Engineer: The target is a DNA alkylation repair protein from Bacillota: MDKYNKMRILFEQYSNSEKAREMSKYMRNMFKFYGIPTPIRKSLYKDFLKEEKQSKQVDWNFLNQCFQDEHREFQYLVYDYLIKLNKFLSYEDISKIENYIRNKQWWDTIDFFDQELEPLG

The starting binder is a nanobody, numbered sequentially along its chain: QVQLQESGGGLVQAGGSLRLSCAASGNTDSIDLMGWYRQAPGKEREFVAAIVKDGTTAYADSVKGRFTISRDNAKNTVYLQMNSLKPEDTAVYYCASQAPRYWGQGTQVTVSS

The predicted pose of the binder on its target:
Amino acid sequence: MDKYNKMRILFEQYSNSEKAREMSKYMRNMFKFYGIPTPIRKSLYKDFLKEEKQSKQVDWNFLNQCFQDEHREFQYLVYDYLIKLNKFLSYEDISKIENYIRNKQWWDTIDFFDQELEPLG
Amino acid sequence: QVQLQESGGGLVQAGGSLRLSCAASGNTDSIDLMGWYRQAPGKEREFVAAIVKDGTTAYADSVKGRFTISRDNAKNTVYLQMNSLKPEDTAVYYCASQAPRYWGQGTQVTVSS
Repeated sequence: MDKYNKMRILFEQYSNSEKAREMSKYMRNMFKFYGIPTPIRKSLYKDFLKEEKQSKQVDWNFLNQCFQDEHREFQYLVYDYLIKLNKFLSYEDISKIENYIRNKQWWDTIDFFDQELEPLG
Repeated sequence: QVQLQESGGGLVQAGGSLRLSCAASGNTDSIDLMGWYRQAPGKEREFVAAIVKDGTTAYADSVKGRFTISRDNAKNTVYLQMNSLKPEDTAVYYCASQAPRYWGQGTQVTVSS
């Protein structure tokens, strides 16, 4: 089973329909949510992100699968992944990140560009 | 490596209470998320409850309001207070950590009518 489907099954296990409805309403029903609180969500993929960083390369196929998922928690995972692996981003990858930002599903992550463009180290 | 040891399972009548404990040992500094899963005979293992170091909790809908998860970070121990138990809560309860990466041996909870 690929990385995206493994993560999807994990998020489904931690779904909370009441919280999902509240989160969606807060975002004016523009996004679906599993309803996973942020501390739990980040803990769910903490080790996964450490393993991904050890590969020293960004898996853009995985990120695109996550980005296409309609649930907002996957958008936050894409953001957290890129932050975690920011040292392995190149100039040509910036256009891929800009495509994510131009998609209005990412409008609340605009600060990511500022963080990625900061000096390494 | 992390080791997880459950305790507190047993037989209890419907409407009763049990408290499960899970002590973590080994390289516990890396452990943030701890929780409980359960597996009834003939069913898949299902999520029950989880808690992170900052105290944020998550519960399966089927146990919300009846079960309370808590933790003692100094002891690396997580507790599951199970109240208003029903026969459908009968299962082997597993302590788990990470997402999940480490599993305990399981402790049997049997709820009789």

Analyst: Every structure and binding outcome here is computed, not measured.

Engineer: Is Gln98→Arg + Ala99→Leu predicted to make this binder stickier?

Analyst: No, far less sticky. In the binder's CDR3, Gln98 hydrogen-bonds to target Asp47 and Ala99 rests against target Leu44. The variant has no reliable placement; the larger side chains may crowd this helix.

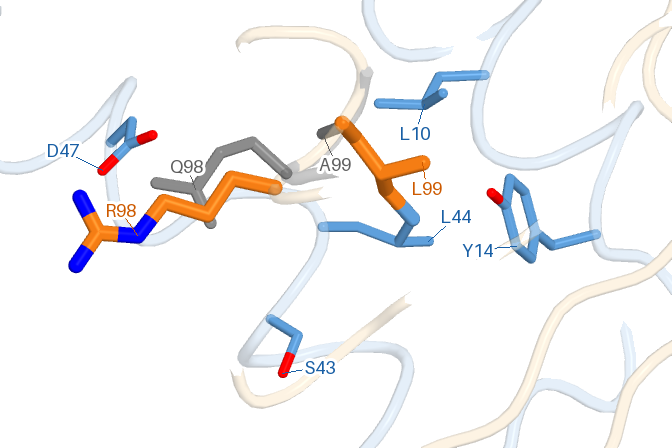
Gln98→Arg + Ala99→Leu near target Leu44 and Asp47, with old side chains gray, new ones orange and target residues blue. Here and below, any dashes link polar atoms that lie close in one sampled model; only those that persist from model to model count as bonds in the text.

Engineer: Does Leu33→Trp + Tyr59→Val improve modelled binding?

Analyst: No, it is much worse. Leu33 in CDR1 lies against target Ser43 and Leu44, while Tyr59 in CDR2 grazes target Asn16. Tryptophan may be too bulky, but the new contacts are uncertain.

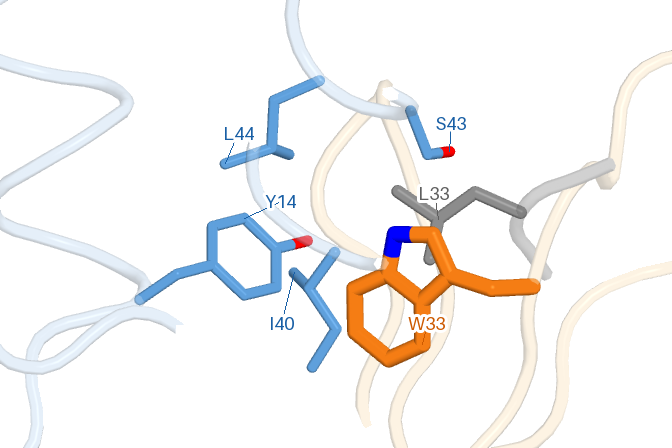
Leu33→Trp near target Ser43 and Leu44.

Engineer: Is Asp54→Phe + Ala99→Ile bad news for predicted binding?

Analyst: Yes, it suffers badly. Asp54 in CDR2 only brushes target Pro39, and Ala99 meets target Leu44. Both replacements add hydrophobic bulk, yet no dependable complex emerges.

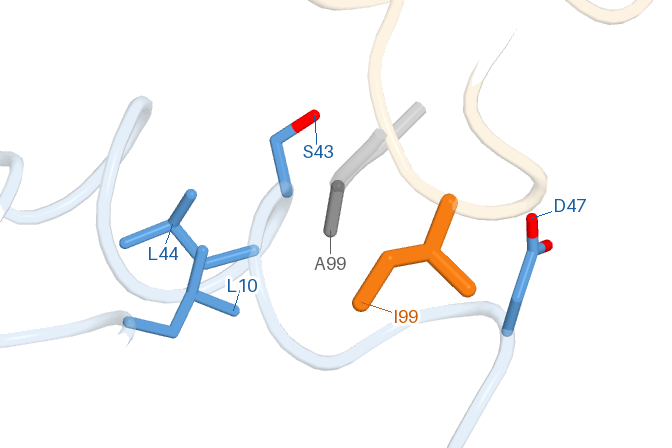
Ala99→Ile near target Leu44 and Asp47.

Engineer: How would you classify the effect of Leu33→Gly + Ala50→Ser on computed affinity?

Analyst: Strongly detrimental, with no settled pose. Glycine removes the side chain facing target Ser43 and Leu44, and serine adds polarity where CDR2's Ala50 meets target Tyr14. Either could be responsible.

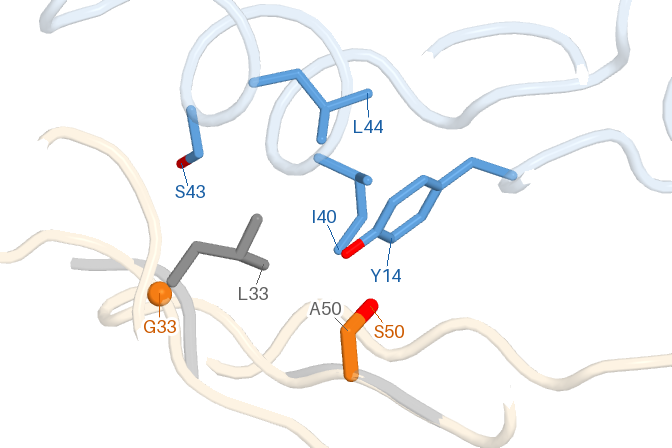
Leu33→Gly + Ala50→Ser near target Tyr14, Ser43 and Leu44.

Engineer: How does Ala99→Val compare with the running best?

Analyst: It is predicted to bind far more weakly. This substitution alone leaves the docking uncertain, suggesting that the spot beside target Leu44 has little room for a branched side chain.

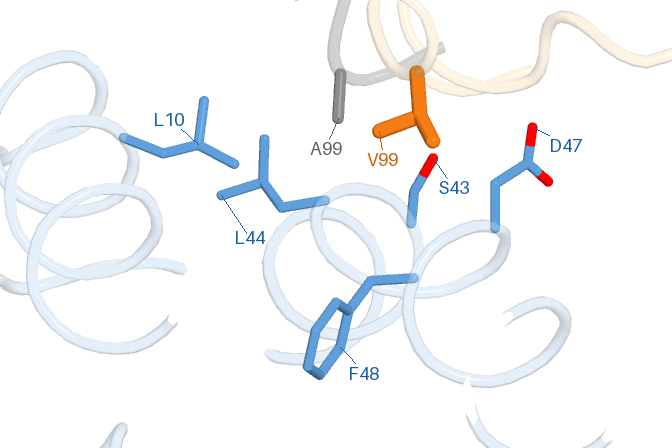
Ala99→Val near target Leu44 and Asp47.

Engineer: Should Asp54→Tyr + Arg101→Gly make it stickier?

Analyst: No, the prediction is far less sticky, with no trustworthy pose. Glycine gives up CDR3 Arg101's salt bridges to target Asp47 and Glu51, but the new ring at 54, by target Pro39, could also matter.

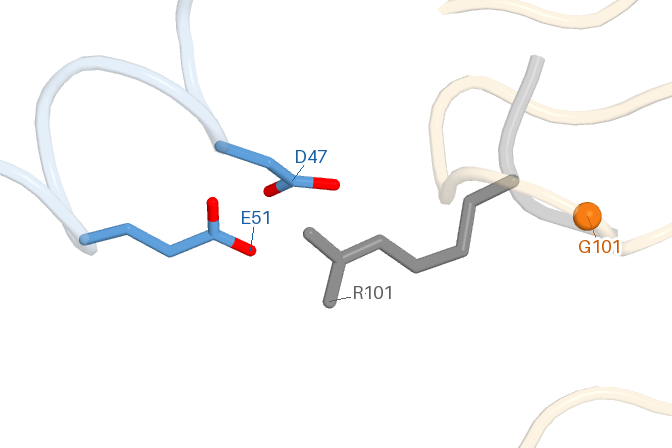
Arg101→Gly near target Asp47 and Glu51.

Engineer: Does predicted binding go up with Leu33→Asn + Ala99→Val?

Analyst: No, it drops steeply. Both original residues touch target Leu44, and the variant cannot be placed with confidence. Val99 is damaging by itself, so this says little about Asn33.

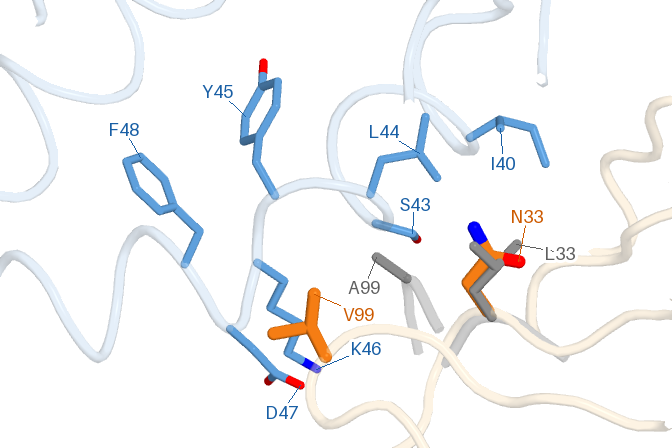
Leu33→Asn + Ala99→Val near target Ser43, Leu44 and Asp47.

Engineer: Does Asp54→Gly + Gln98→His hurt modelled binding?

Analyst: No, it's about neutral, and the running best stays. Gly54 loses the light touch on target Pro39. His98 trades the hydrogen bond to target Asp47 for one to Leu44's backbone, and nestles against target Leu10 and Leu44. Binder Arg101 loses its salt bridges, while binder Ser30 and Asp61 gain hydrogen bonds. Gains and losses may cancel.

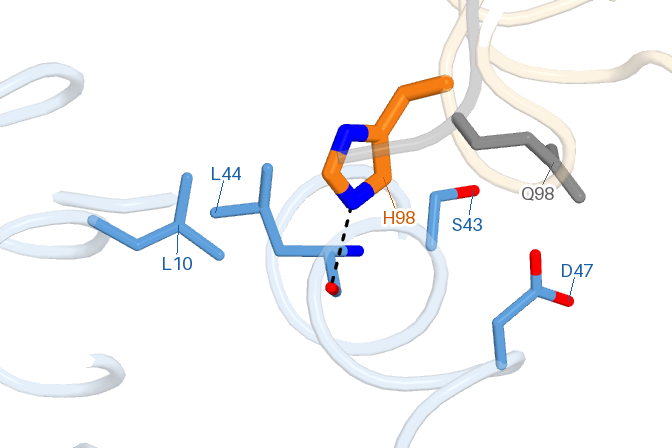
Gln98→His near target Leu10, Leu44 and Asp47.

Engineer: Is Asp54→Asn enhancing, neutral or detrimental?

Analyst: Neutral in the prediction, so it isn't kept. Asparagine sits more closely against target Pro39, but the charge here seems to matter little.

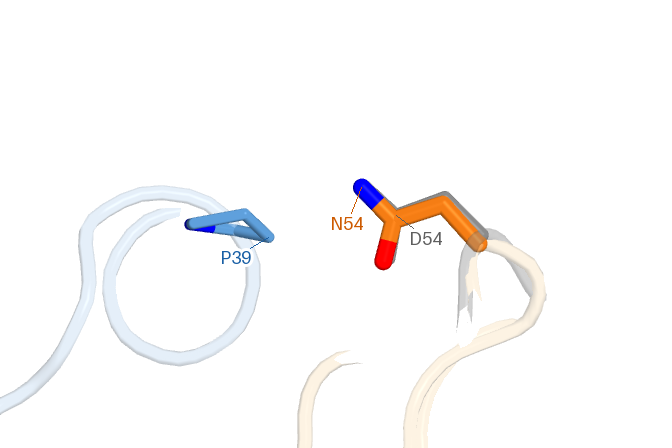
Asp54→Asn beside target Pro39.

Engineer: Describe how Gln98→Glu + Arg101→Val binds relative to the running best.

Analyst: Far more weakly, as modelled, and without a clear pose. Glutamate puts negative charge where Gln98 bonds to target Asp47, and valine cannot form salt bridges to target Asp47 and Glu51. Repulsion is plausible.

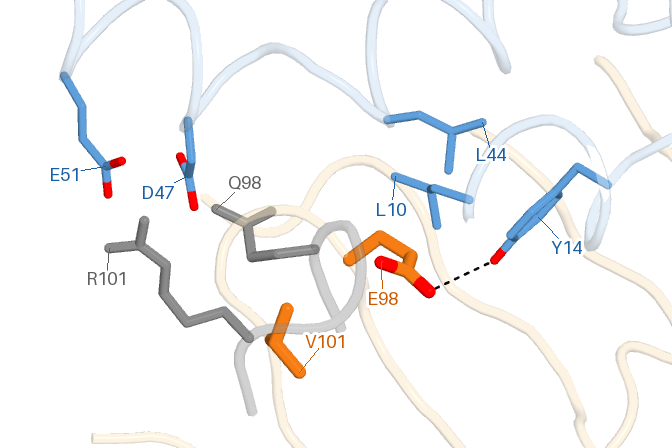
Gln98→Glu + Arg101→Val near target Asp47 and Glu51.

Engineer: Is the binder expected to be stickier with Val52→Asp + Ala99→Gly?

Analyst: No, much less so, and its placement is unresolved. Val52 in CDR2 covers target Pro39 and Ile40, a nonpolar surface that probably suits aspartate poorly. Glycine also removes the methyl touching target Leu44.

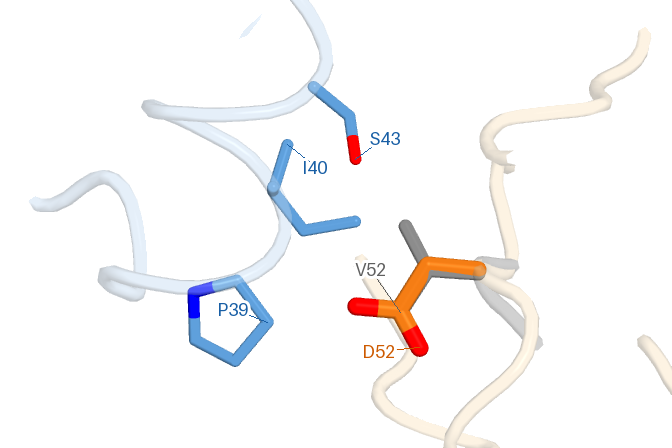
Val52→Asp near target Pro39 and Ile40.

Engineer: Does Tyr59→Gln + Ala99→Tyr bind better?

Analyst: No, computed binding is far worse, with no convincing complex. Tyr59 hardly reaches target Asn16, so I suspect the ring replacing Ala99 beside target Leu44, though neither change is isolated.

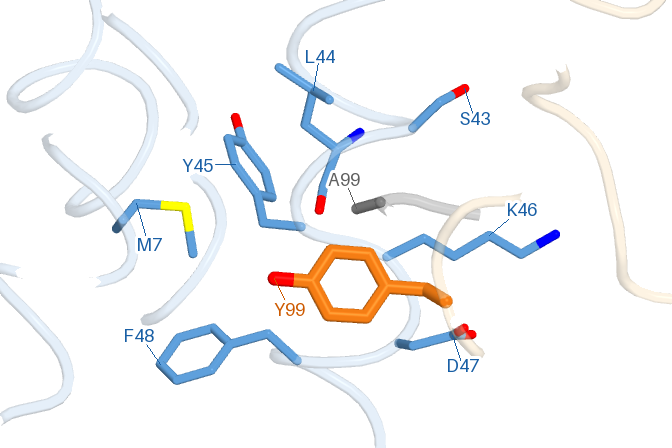
Ala99→Tyr near target Leu44 and Asp47.

Engineer: Is Ser30→Phe + Arg101→Gly bad news?

Analyst: Yes, predicted binding falls sharply and the pose is uncertain. Ser30 in CDR1 skims target Lys46, and Arg101 pairs with target Asp47 and Glu51. Those salt bridges vanish harmlessly in the Asp54→Gly + Gln98→His trial, so their loss may not explain this.

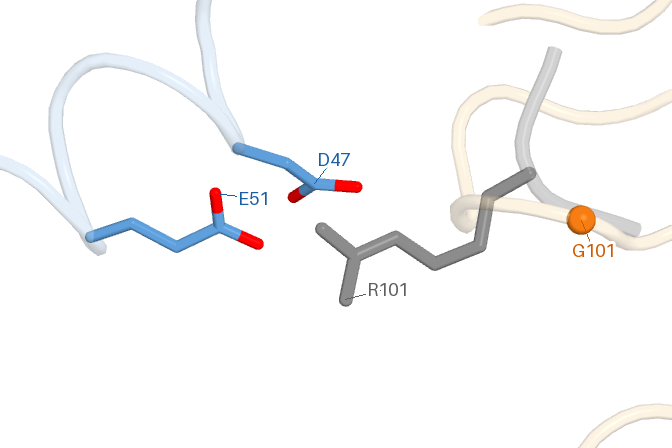
Arg101→Gly beside target Asp47 and Glu51.

Engineer: How would you classify Thr57→Gly + Tyr59→Asp?

Analyst: Enhancing in the prediction, and it becomes the running best. In CDR2, Gly57 stays marginal to target Pro37 and Ile40, while Asp59's backbone now hydrogen-bonds to target Asn16. In the binder's framework, Asp61 bonds to target Ser17's backbone and Lys64 leans on target Glu18. The smaller residues may let this stretch settle closer, though neither earns separate credit.

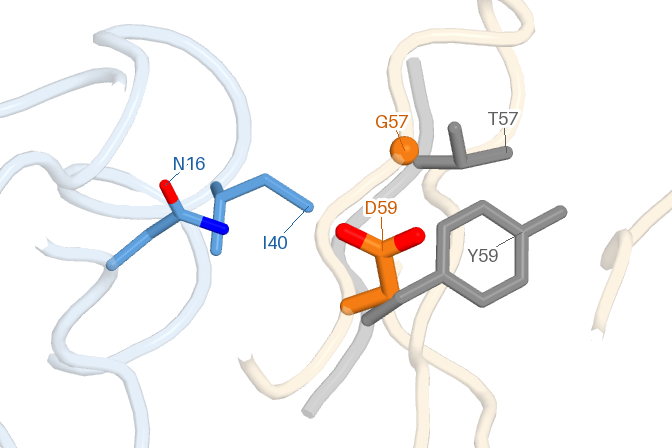
Thr57→Gly + Tyr59→Asp near target Asn16 and Ile40.

Engineer: How does Leu33→Asp + Ile51→Leu compare with that new running best?

Analyst: It is modelled to bind far more weakly, with no dependable pose. Leu33 now lies against target Ile40 and Leu44, where burying a charge could be costly. Ile51 in CDR2 only grazes target Ile40, but changing it might disturb the loop.

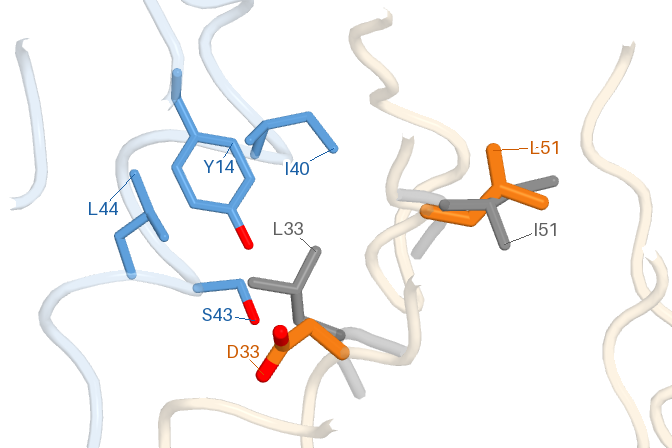
Leu33→Asp + Ile51→Leu near target Ile40 and Leu44.

Engineer: Does Leu33→Asn make the running best stickier?

Analyst: Yes, it is predicted to be stickier and is carried forward. Leucine's contacts with target Ile40 and Leu44 give way to hydrogen bonds with target Tyr14 and Ser43, which a neutral amide can make without burying charge. CDR3 shifts too: Gln98 moves from target Asp47 to Leu44, and Ala99 from Leu44 to target Lys46 and Asp47. The earlier loss with Asn33 probably reflects Val99, though the background differs.

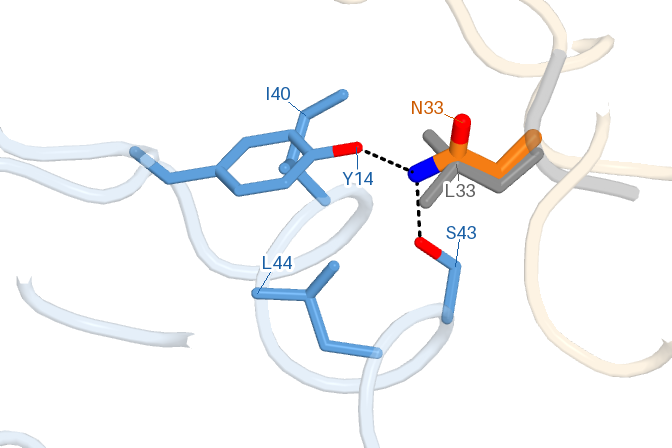
Leu33→Asn near target Tyr14 and Ser43.

Engineer: Does Asp32→Asn + Ala58→Asp raise modelled binding?

Analyst: No, it is much worse, and the new contacts are unclear. Asp32 in CDR1 lightly touches target Ser43 and Lys46, while Ala58 in CDR2 rests on target Ile40. A carboxylate against that isoleucine is a plausible cause.

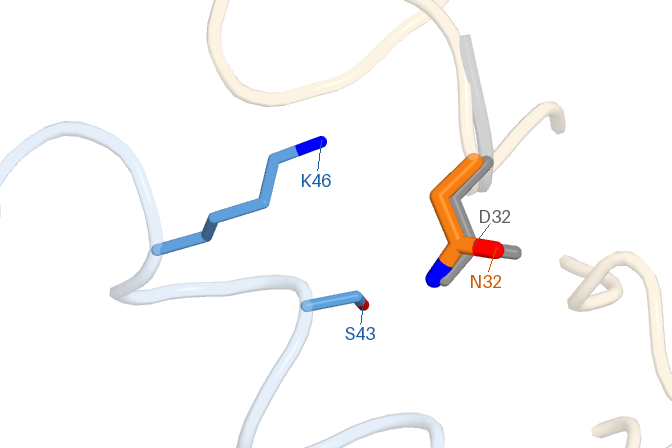
Asp32→Asn near target Ser43 and Lys46.

Engineer: Is Ala58→Leu + Asp59→Asn bad news?

Analyst: No, predicted binding rises, and both are kept. Where alanine meets only target Ile40, Leu58 also reaches target Tyr14, Asn16, Lys19, Ile36 and Pro37. Asn59 keeps the backbone hydrogen bond to Asn16 but loses the side-chain one. Binder Asn33 lets go of Tyr14, and Gln98 and Ala99 return to their original partners. Leucine filling a largely nonpolar hollow is the likely benefit, though it isn't isolated.

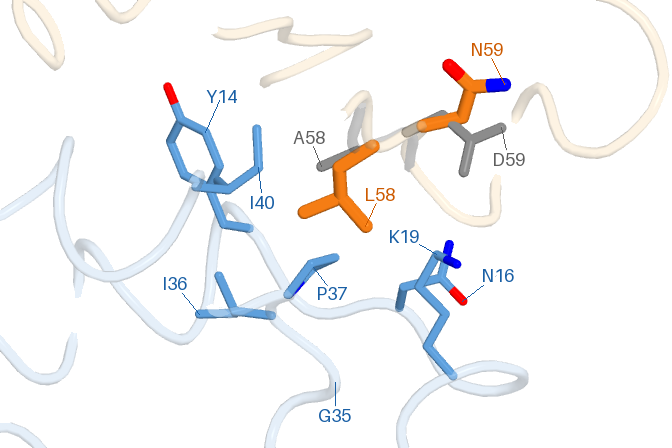
Ala58→Leu + Asp59→Asn near target Tyr14, Asn16, Ile36, Pro37 and Ile40.

Engineer: Which design is best overall?

Analyst: The one carrying Leu33→Asn + Thr57→Gly + Ala58→Leu + Tyr59→Asn, predicted to bind far better than the start, with a confidently modelled interface: QVQLQESGGGLVQAGGSLRLSCAASGNTDSIDNMGWYRQAPGKEREFVAAIVKDGTGLNADSVKGRFTISRDNAKNTVYLQMNSLKPEDTAVYYCASQAPRYWGQGTQVTVSS

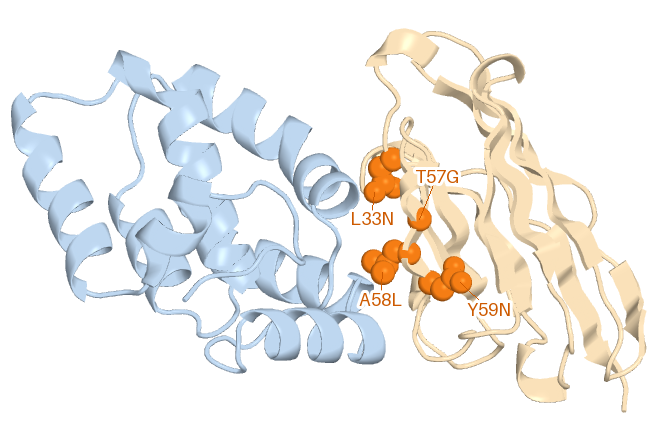
The whole final complex, with the target pale blue, the binder pale orange and side chains that differ from the start as orange spheres.

Engineer: What does this target want from a binder?

Analyst: The predictions favor nonpolar cover over target Tyr14, Pro37, Pro39 and Ile40, supplied by binder Phe47, Ala50, Val52, Thr56 and especially the leucine at 58. They favor polar partners around that patch: binder Asn33 for target Ser43, Tyr37 for Tyr14, the backbone at 59 for Asn16, Asp61 for Ser17, Lys64 for Glu18 and Gln98 for Asp47. Position 54 tolerates asparagine and, in one pairing, glycine.

They also favor keeping alanine at binder position 99, against target Leu44, since every variant replacing it fares far worse. Acidic residues at binder positions 33, 52, 58 and 98, and replacing Arg101, look best avoided too, although that evidence comes only from paired substitutions.